# Editing a nanobody against a Bacillota spore coat protein

Target, a spore coat protein from Bacillota: MNTMDFLQDSLQNEMMLQSMYNKYMMEISNPEIRQLFTQLRDAKMQNITQLQQEIKNMMKQGKM

Starting nanobody, numbered sequentially along the chain: EVQLVESGGGLVQPGGSLRLSCAASGFTYSDGLSSWVRQAPGKGLEWVSYIFDDGDFINYADSVKGRFTISRDNSKNTLYLQMNSLRAEDTASYYCARETDEYYISFVWGQGTLVTVSS

All structures and binding outcomes here come from computational prediction rather than measurement.

## Variant 1

With F57->I, E102->S, Y104->D and I105->P, the nanobody's binding would probably be about unchanged. In CDR2, I57 keeps the phenylalanine's contacts with target K56 and M59 and adds I55. In CDR3, P105 rests against target M45 as isoleucine did, while positions 102 and 104 make no consistent contact before or after. Preserving the nonpolar contacts may explain the tie. The starting design remains the template, the design on which the next edits are made.

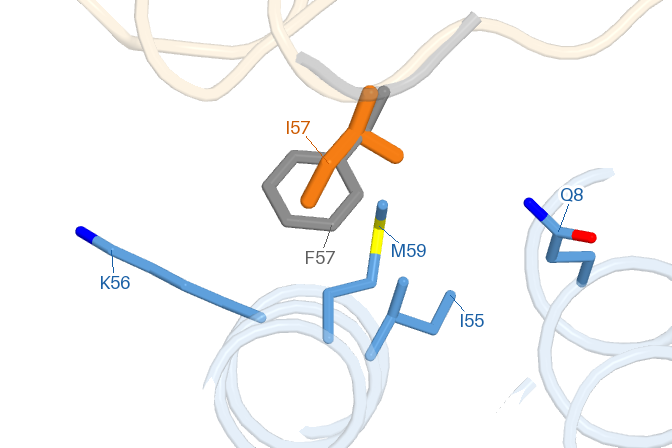
F57->I beside target Q8, I55, K56 and M59, with the old side chain gray, the new one orange and the target's residues blue. Here and below, any dashes link polar atoms that lie close in one sampled model; some don't hold up in repeat predictions, and the text doesn't count them.

## Variant 2

The predicted effect of F52->Y, D53->Y and F57->W, all in CDR2, is a decrease in binding. In the template, F52 lies against target L11, Q52 and K56, and D53 forms a salt bridge with that lysine. The variant cannot be placed reliably on the target. Losing the charge pair or crowding the loop with larger rings could be responsible. The edits are dropped.

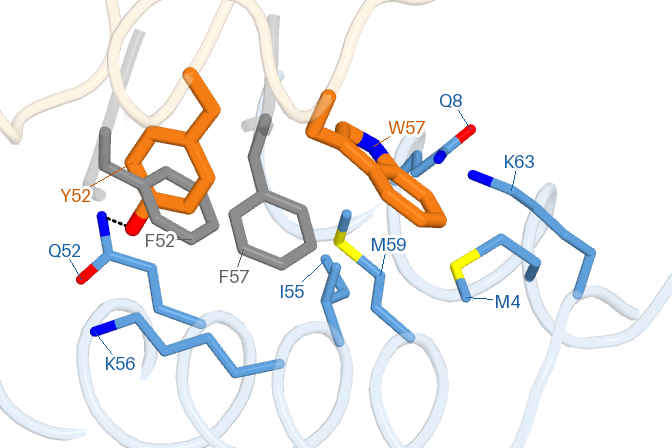
F57->W and F52->Y with target M4, Q8, Q52, I55, K56, M59 and K63.

## Variant 3

Compared with the template, F52->S, F57->M and I105->H are predicted to bind worse. Again no dependable pose emerges. Serine is too small to cover the target surface that the binder's F52 covered, and histidine brings a more polar group to the position beside target M45. Either could matter, as could M57. The template stays.

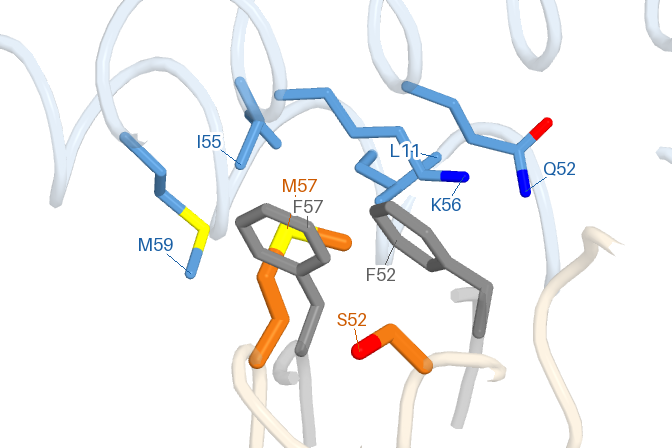
F57->M and F52->S with target L11, Q52, I55, K56 and M59.

## Variant 4

Making I58->T, E99->F and D101->G would probably improve binding. In CDR3, E99 only grazed target Q52, whereas F99 settles among target M15, Q18, M45 and I48. An aromatic ring suits this largely hydrophobic patch better than a carboxylate, making it the likeliest contributor, since positions 58 and 101 show no regular contact.

The pose also shifts. The binder's G32 backbone and N59 gain hydrogen bonds to target Q52 and Q8 respectively, while D53 loses its salt bridge. This variant becomes the template.

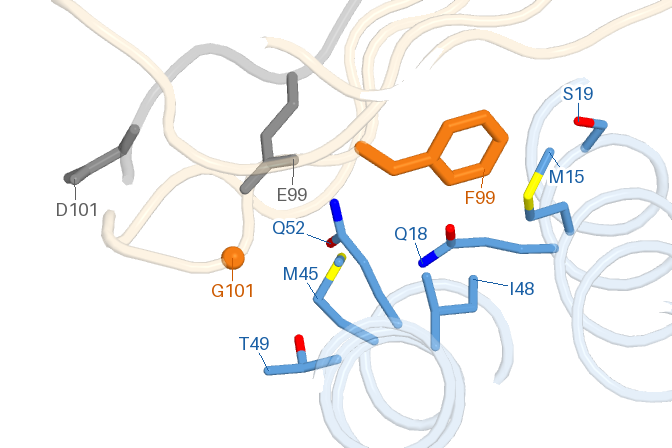
E99->F and D101->G with target M15, Q18, S19, M45, I48, T49 and Q52.

## Variant 5

For S35->G, F57->I, T100->G and Y103->S, the computed change in binding is an increase. I57 touches target K56 and M59, where F57 touched Q8, I55 and M59. G35 gives up a faint contact with target M15, G100 brushes target M45 and I48, and position 103 remains uninvolved.

Elsewhere, the binder's D53 regains its salt bridge and hydrogen-bonds to target Q52, and framework W109 reaches target K23, although the G32 and N59 hydrogen bonds go. Smaller side chains may let the loops sit closer. All four edits carry forward.

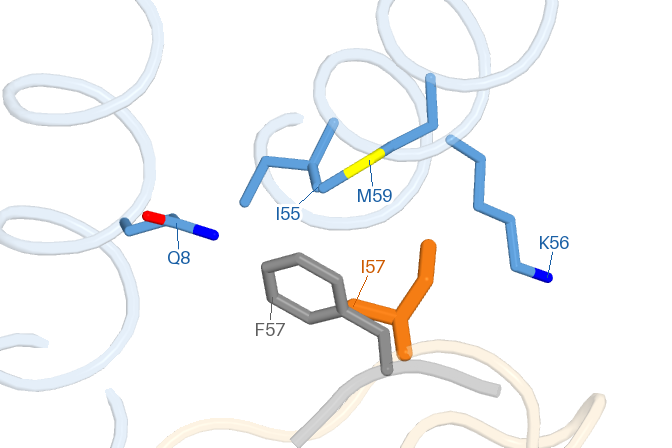
F57->I with target Q8, I55, K56 and M59.

## Variant 6

Set against the template, L33->F and I57->Y are predicted to bind about equally well. In CDR1, F33 keeps the leucine's contacts with target L11 and M15 and adds I48 and Q52. Y57 retains target M59 and trades contact with K56 for a hydrogen bond to Q8. The larger rings seem to fit, but their added contacts bring no net benefit. The template is unchanged.

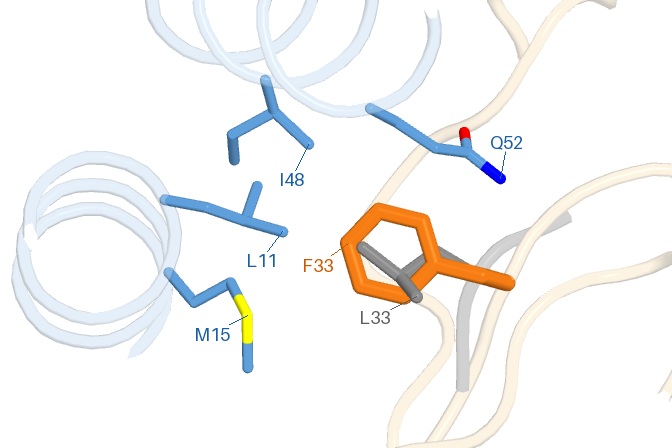
L33->F with target L11, M15, I48 and Q52.

## Variant 7

If Y50->S and E102->A were made, binding would probably strengthen. In CDR2, Y50 touched target L11 and M15, while S50 touches only M15. Position 102 has no stable contact in either form. The binder's L33 and the D53 backbone now engage target Q52, though D53 loses its earlier hydrogen bond there, and framework Q39 meets target K23. Removing the bulky tyrosine may help its neighbors settle. This variant is the new template.

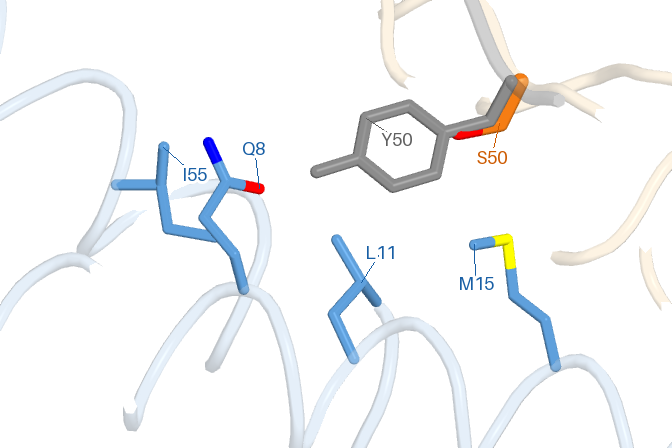
Y50->S with target Q8, L11, M15 and I55.

## Variant 8

The prediction for L33->V, R98->N, F99->Y and S106->Y is a large decrease in binding. The shorter V33 keeps target M15 but loses L11 and Q52. N98 loses a faint contact with target M45, and Y106 only skims that residue.

Y99 stays against target M15 and I48, but hydrogen-bonds to S19, whereas F99 bonded through its backbone to Q18. The binder's G101 also loses its backbone hydrogen bond to target T49. Thinner packing and a disturbed CDR3 are both plausible causes. Nothing is kept.

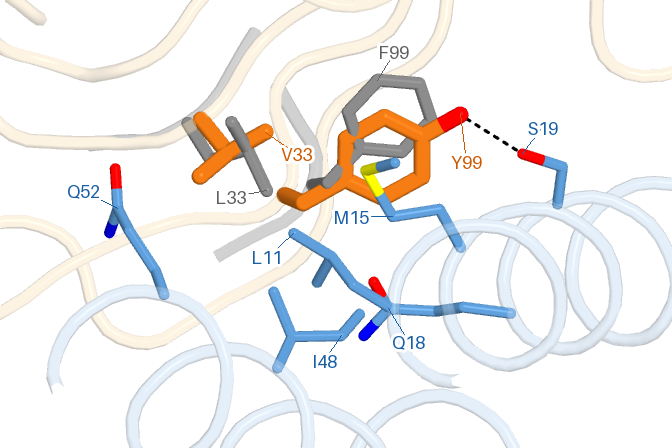
F99->Y and L33->V with target L11, M15, Q18, S19, I48 and Q52.

## Variant 9

Judged against the template, D53->Q, G100->E and G101->F are predicted to bind far worse. No credible pose is found. Glutamine cannot reproduce D53's salt bridge to target K56. The two glycines ran close to target M45, I48 and T49, so large side chains here could clash or restrict the loop's backbone. The template is retained.

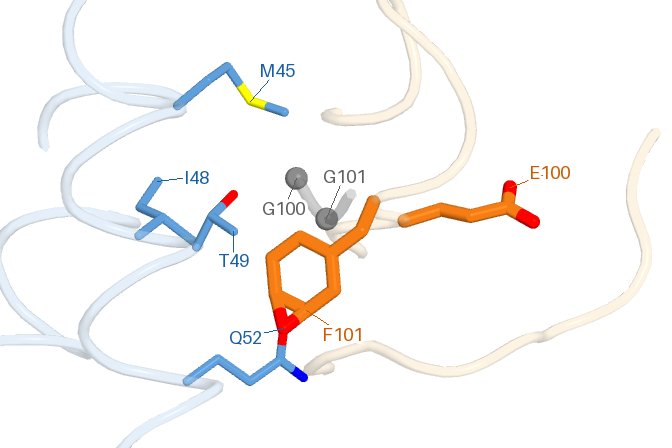
G101->F and G100->E with target M45, I48, T49 and Q52.

## Variant 10

Introducing S50->A, F99->W and G100->S would probably weaken binding greatly. The variant's position on the target is uncertain, so its contacts cannot be read. Tryptophan may be too large for F99's place between target M15 and I48, and serine removes glycine's flexibility next door. A50, which replaces another contact with target M15, may also play a part. The edits are discarded.

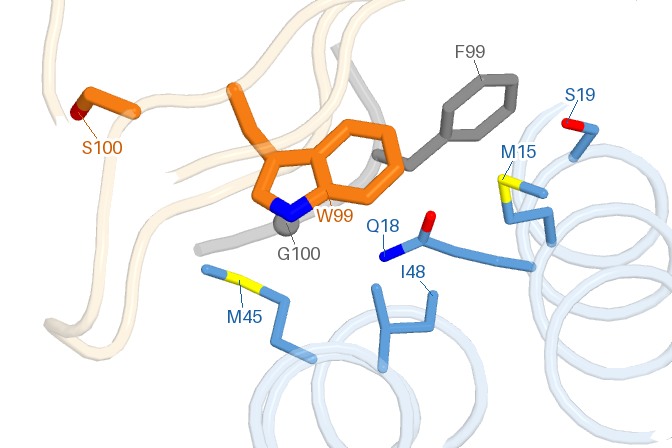
F99->W and G100->S with target M15, Q18, S19, M45 and I48, the variant laid onto the earlier design's pose.

## Variant 11

With F52->M, F99->H and A102->T, the expected change in binding is a steep fall. This variant also lacks a reliable pose. It replaces two well-packed phenylalanines: F52, against target L11, Q52, I55 and K56, and F99, against target M15 and I48. Flexible methionine and polar histidine may be poor substitutes for those flat, nonpolar rings. The template stands.

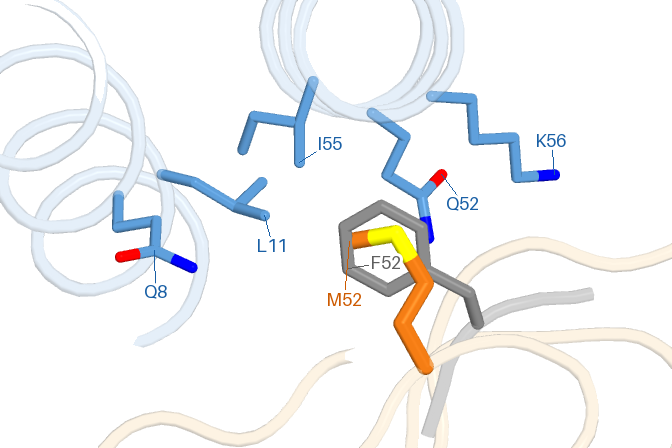
F52->M with target Q8, L11, Q52, I55 and K56.

## Variant 12

Beside the template, G32->S and S106->E are predicted to bind about the same. Position 32 has no persistent contact either way. S106 skimmed target R41, D42 and M45, and E106 skims R41 and M45 without forming a salt bridge to the arginine. Both positions appear peripheral enough to tolerate these edits, which are not adopted.

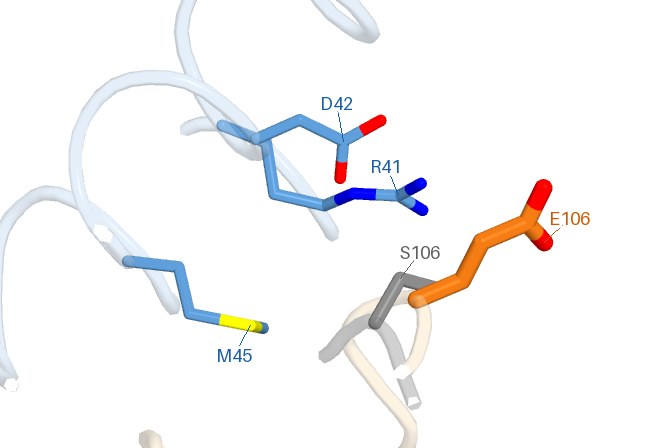
S106->E with target R41, D42 and M45.

## Variant 13

If R98->Y and F99->Y were made, binding would probably suffer. Y98 loses the arginine's light touch on target M45. As in variant 8, Y99 keeps target M15 and I48 and hydrogen-bonds to S19, while the backbone bonds to target Q18 and T49 disappear. The added hydroxyl may pull CDR3 out of place, but both variants also replace R98, so the cause is unresolved. The template stays.

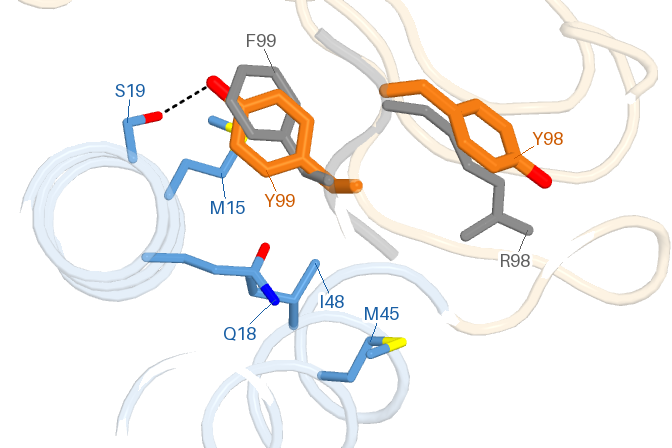
F99->Y and R98->Y with target M15, Q18, S19, M45 and I48.

## Variant 14

The modelled effect of Y29->F and I105->D is an increase in binding. Position 29 in CDR1 stays out of contact, and D105 only grazes target M45, as I105 did, so the edited residues' own contacts do not explain the gain.

Nearby, the binder's G100 and A102 backbones gain hydrogen bonds to target Q18 and T49 respectively, suggesting that CDR3 resettles. F99 loses its bond to target Q18, and L33 and the D53 backbone release target Q52. Both edits join the template.

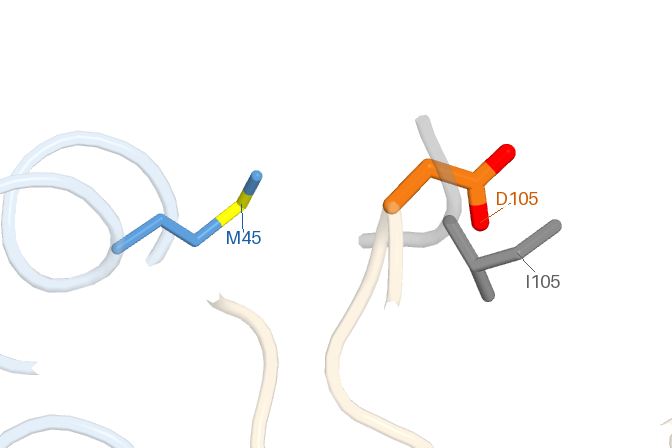
I105->D with target M45.

## Variant 15

Relative to the template, G32->S, S34->M and F107->T are predicted to bind better. F107 lay against target Q18, S19 and N22, while T107 makes no lasting contact, and neither do S32 or M34.

The binder's L33 exchanges target M15 for I48 and Q52, and the D53 backbone bonds to Q52 again, while N59 and G100 lose hydrogen bonds. Removing a large ring from a polar patch may allow better seating elsewhere, though M34 could also act by supporting CDR1. This variant becomes the template.

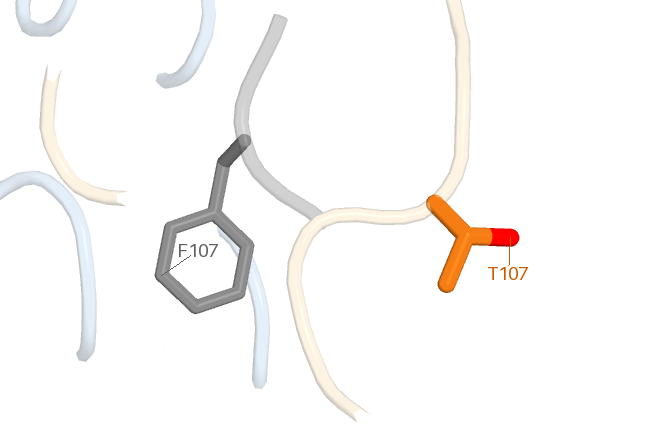
F107->T, with the old binder laid onto the new pose and no target residue close enough to be drawn.

## Variant 16

Making D53->H and S103->Q would probably impair binding severely. No trustworthy pose remains. D53 had supplied hydrogen bonds to target Q52 and a salt bridge to K56, and histidine lacks the negative charge for that pairing. S103 had come to rest against target D42, where glutamine may be too long. Neither edit is kept.

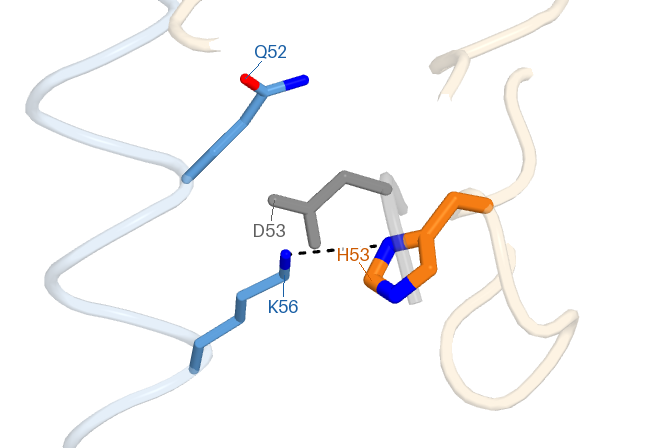
D53->H with target Q52 and K56.

## Variant 17

For D56->R and T107->F, the predicted change in binding is a decrease. Binder position 56 makes no consistent contact with either side chain. The restored F107 touches target Q18, S19, N22 and R41, but L33 slips from target I48 back to M15, and D53 loses its hydrogen bonds to target Q52.

This partly reverses variant 15 and suggests that the ring gains contacts at the expense of others, although the charge reversal in CDR2 could also contribute. The template is retained.

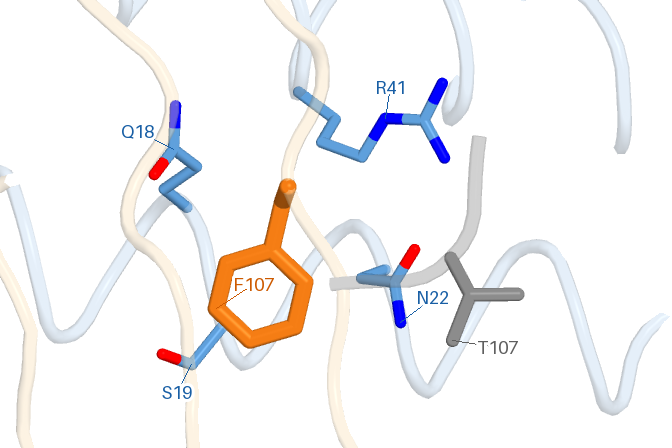
T107->F with target Q18, S19, N22 and R41, the old binder laid onto the new pose.

## The final design

The best design is variant 15, which accumulates the edits of variants 4, 5, 7, 14 and 15. Its interface is modelled with confidence, and it is predicted to bind far better than the starting nanobody.

Final sequence: EVQLVESGGGLVQPGGSLRLSCAASGFTFSDSLMGWVRQAPGKGLEWVSSIFDDGDITNYADSVKGRFTISRDNSKNTLYLQMNSLRAEDTASYYCARFGGASYDSTVWGQGTLVTVSS

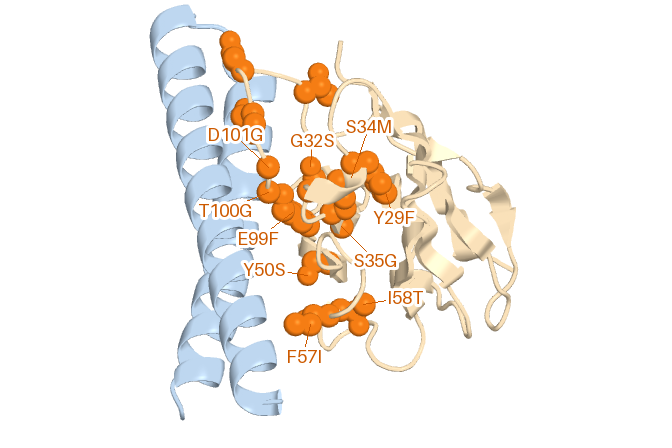
The whole final complex, with the target pale blue, the binder pale orange and the side chains that differ from the start as orange spheres.

## What this target wants from a binder

The predictions favor nonpolar side chains against the target's helical face: F99 on target M15 and I48, F52 on L11, Q52, I55 and K56, and L33 on L11, I48 and Q52. Phenylalanine also appears tolerated at binder position 33, and position 57, beside target M59, accepts isoleucine, phenylalanine or tyrosine. The binder's W47, L45, V108 and W109 extend the contact surface, though none was varied.

They also favor acidic residues facing target K56, where the binder's D53 and D54 both form salt bridges, with D53 additionally hydrogen-bonding to target Q52. Small residues are preferred at binder positions 50, 100, 101, 103 and 107. In CDR3, the backbones of R98, G101 and S106 hydrogen-bond to target Q18, T49 and R41 respectively. The binder's D105 lies near the like-charged target D42, so it may not be the ideal choice there.

The predictions argue against replacing the binder's F52, D53, R98 or F99, enlarging G100 or G101, or restoring a bulky ring at 107. Because every variant combines edits, these preferences are inferred from patterns rather than isolated effects.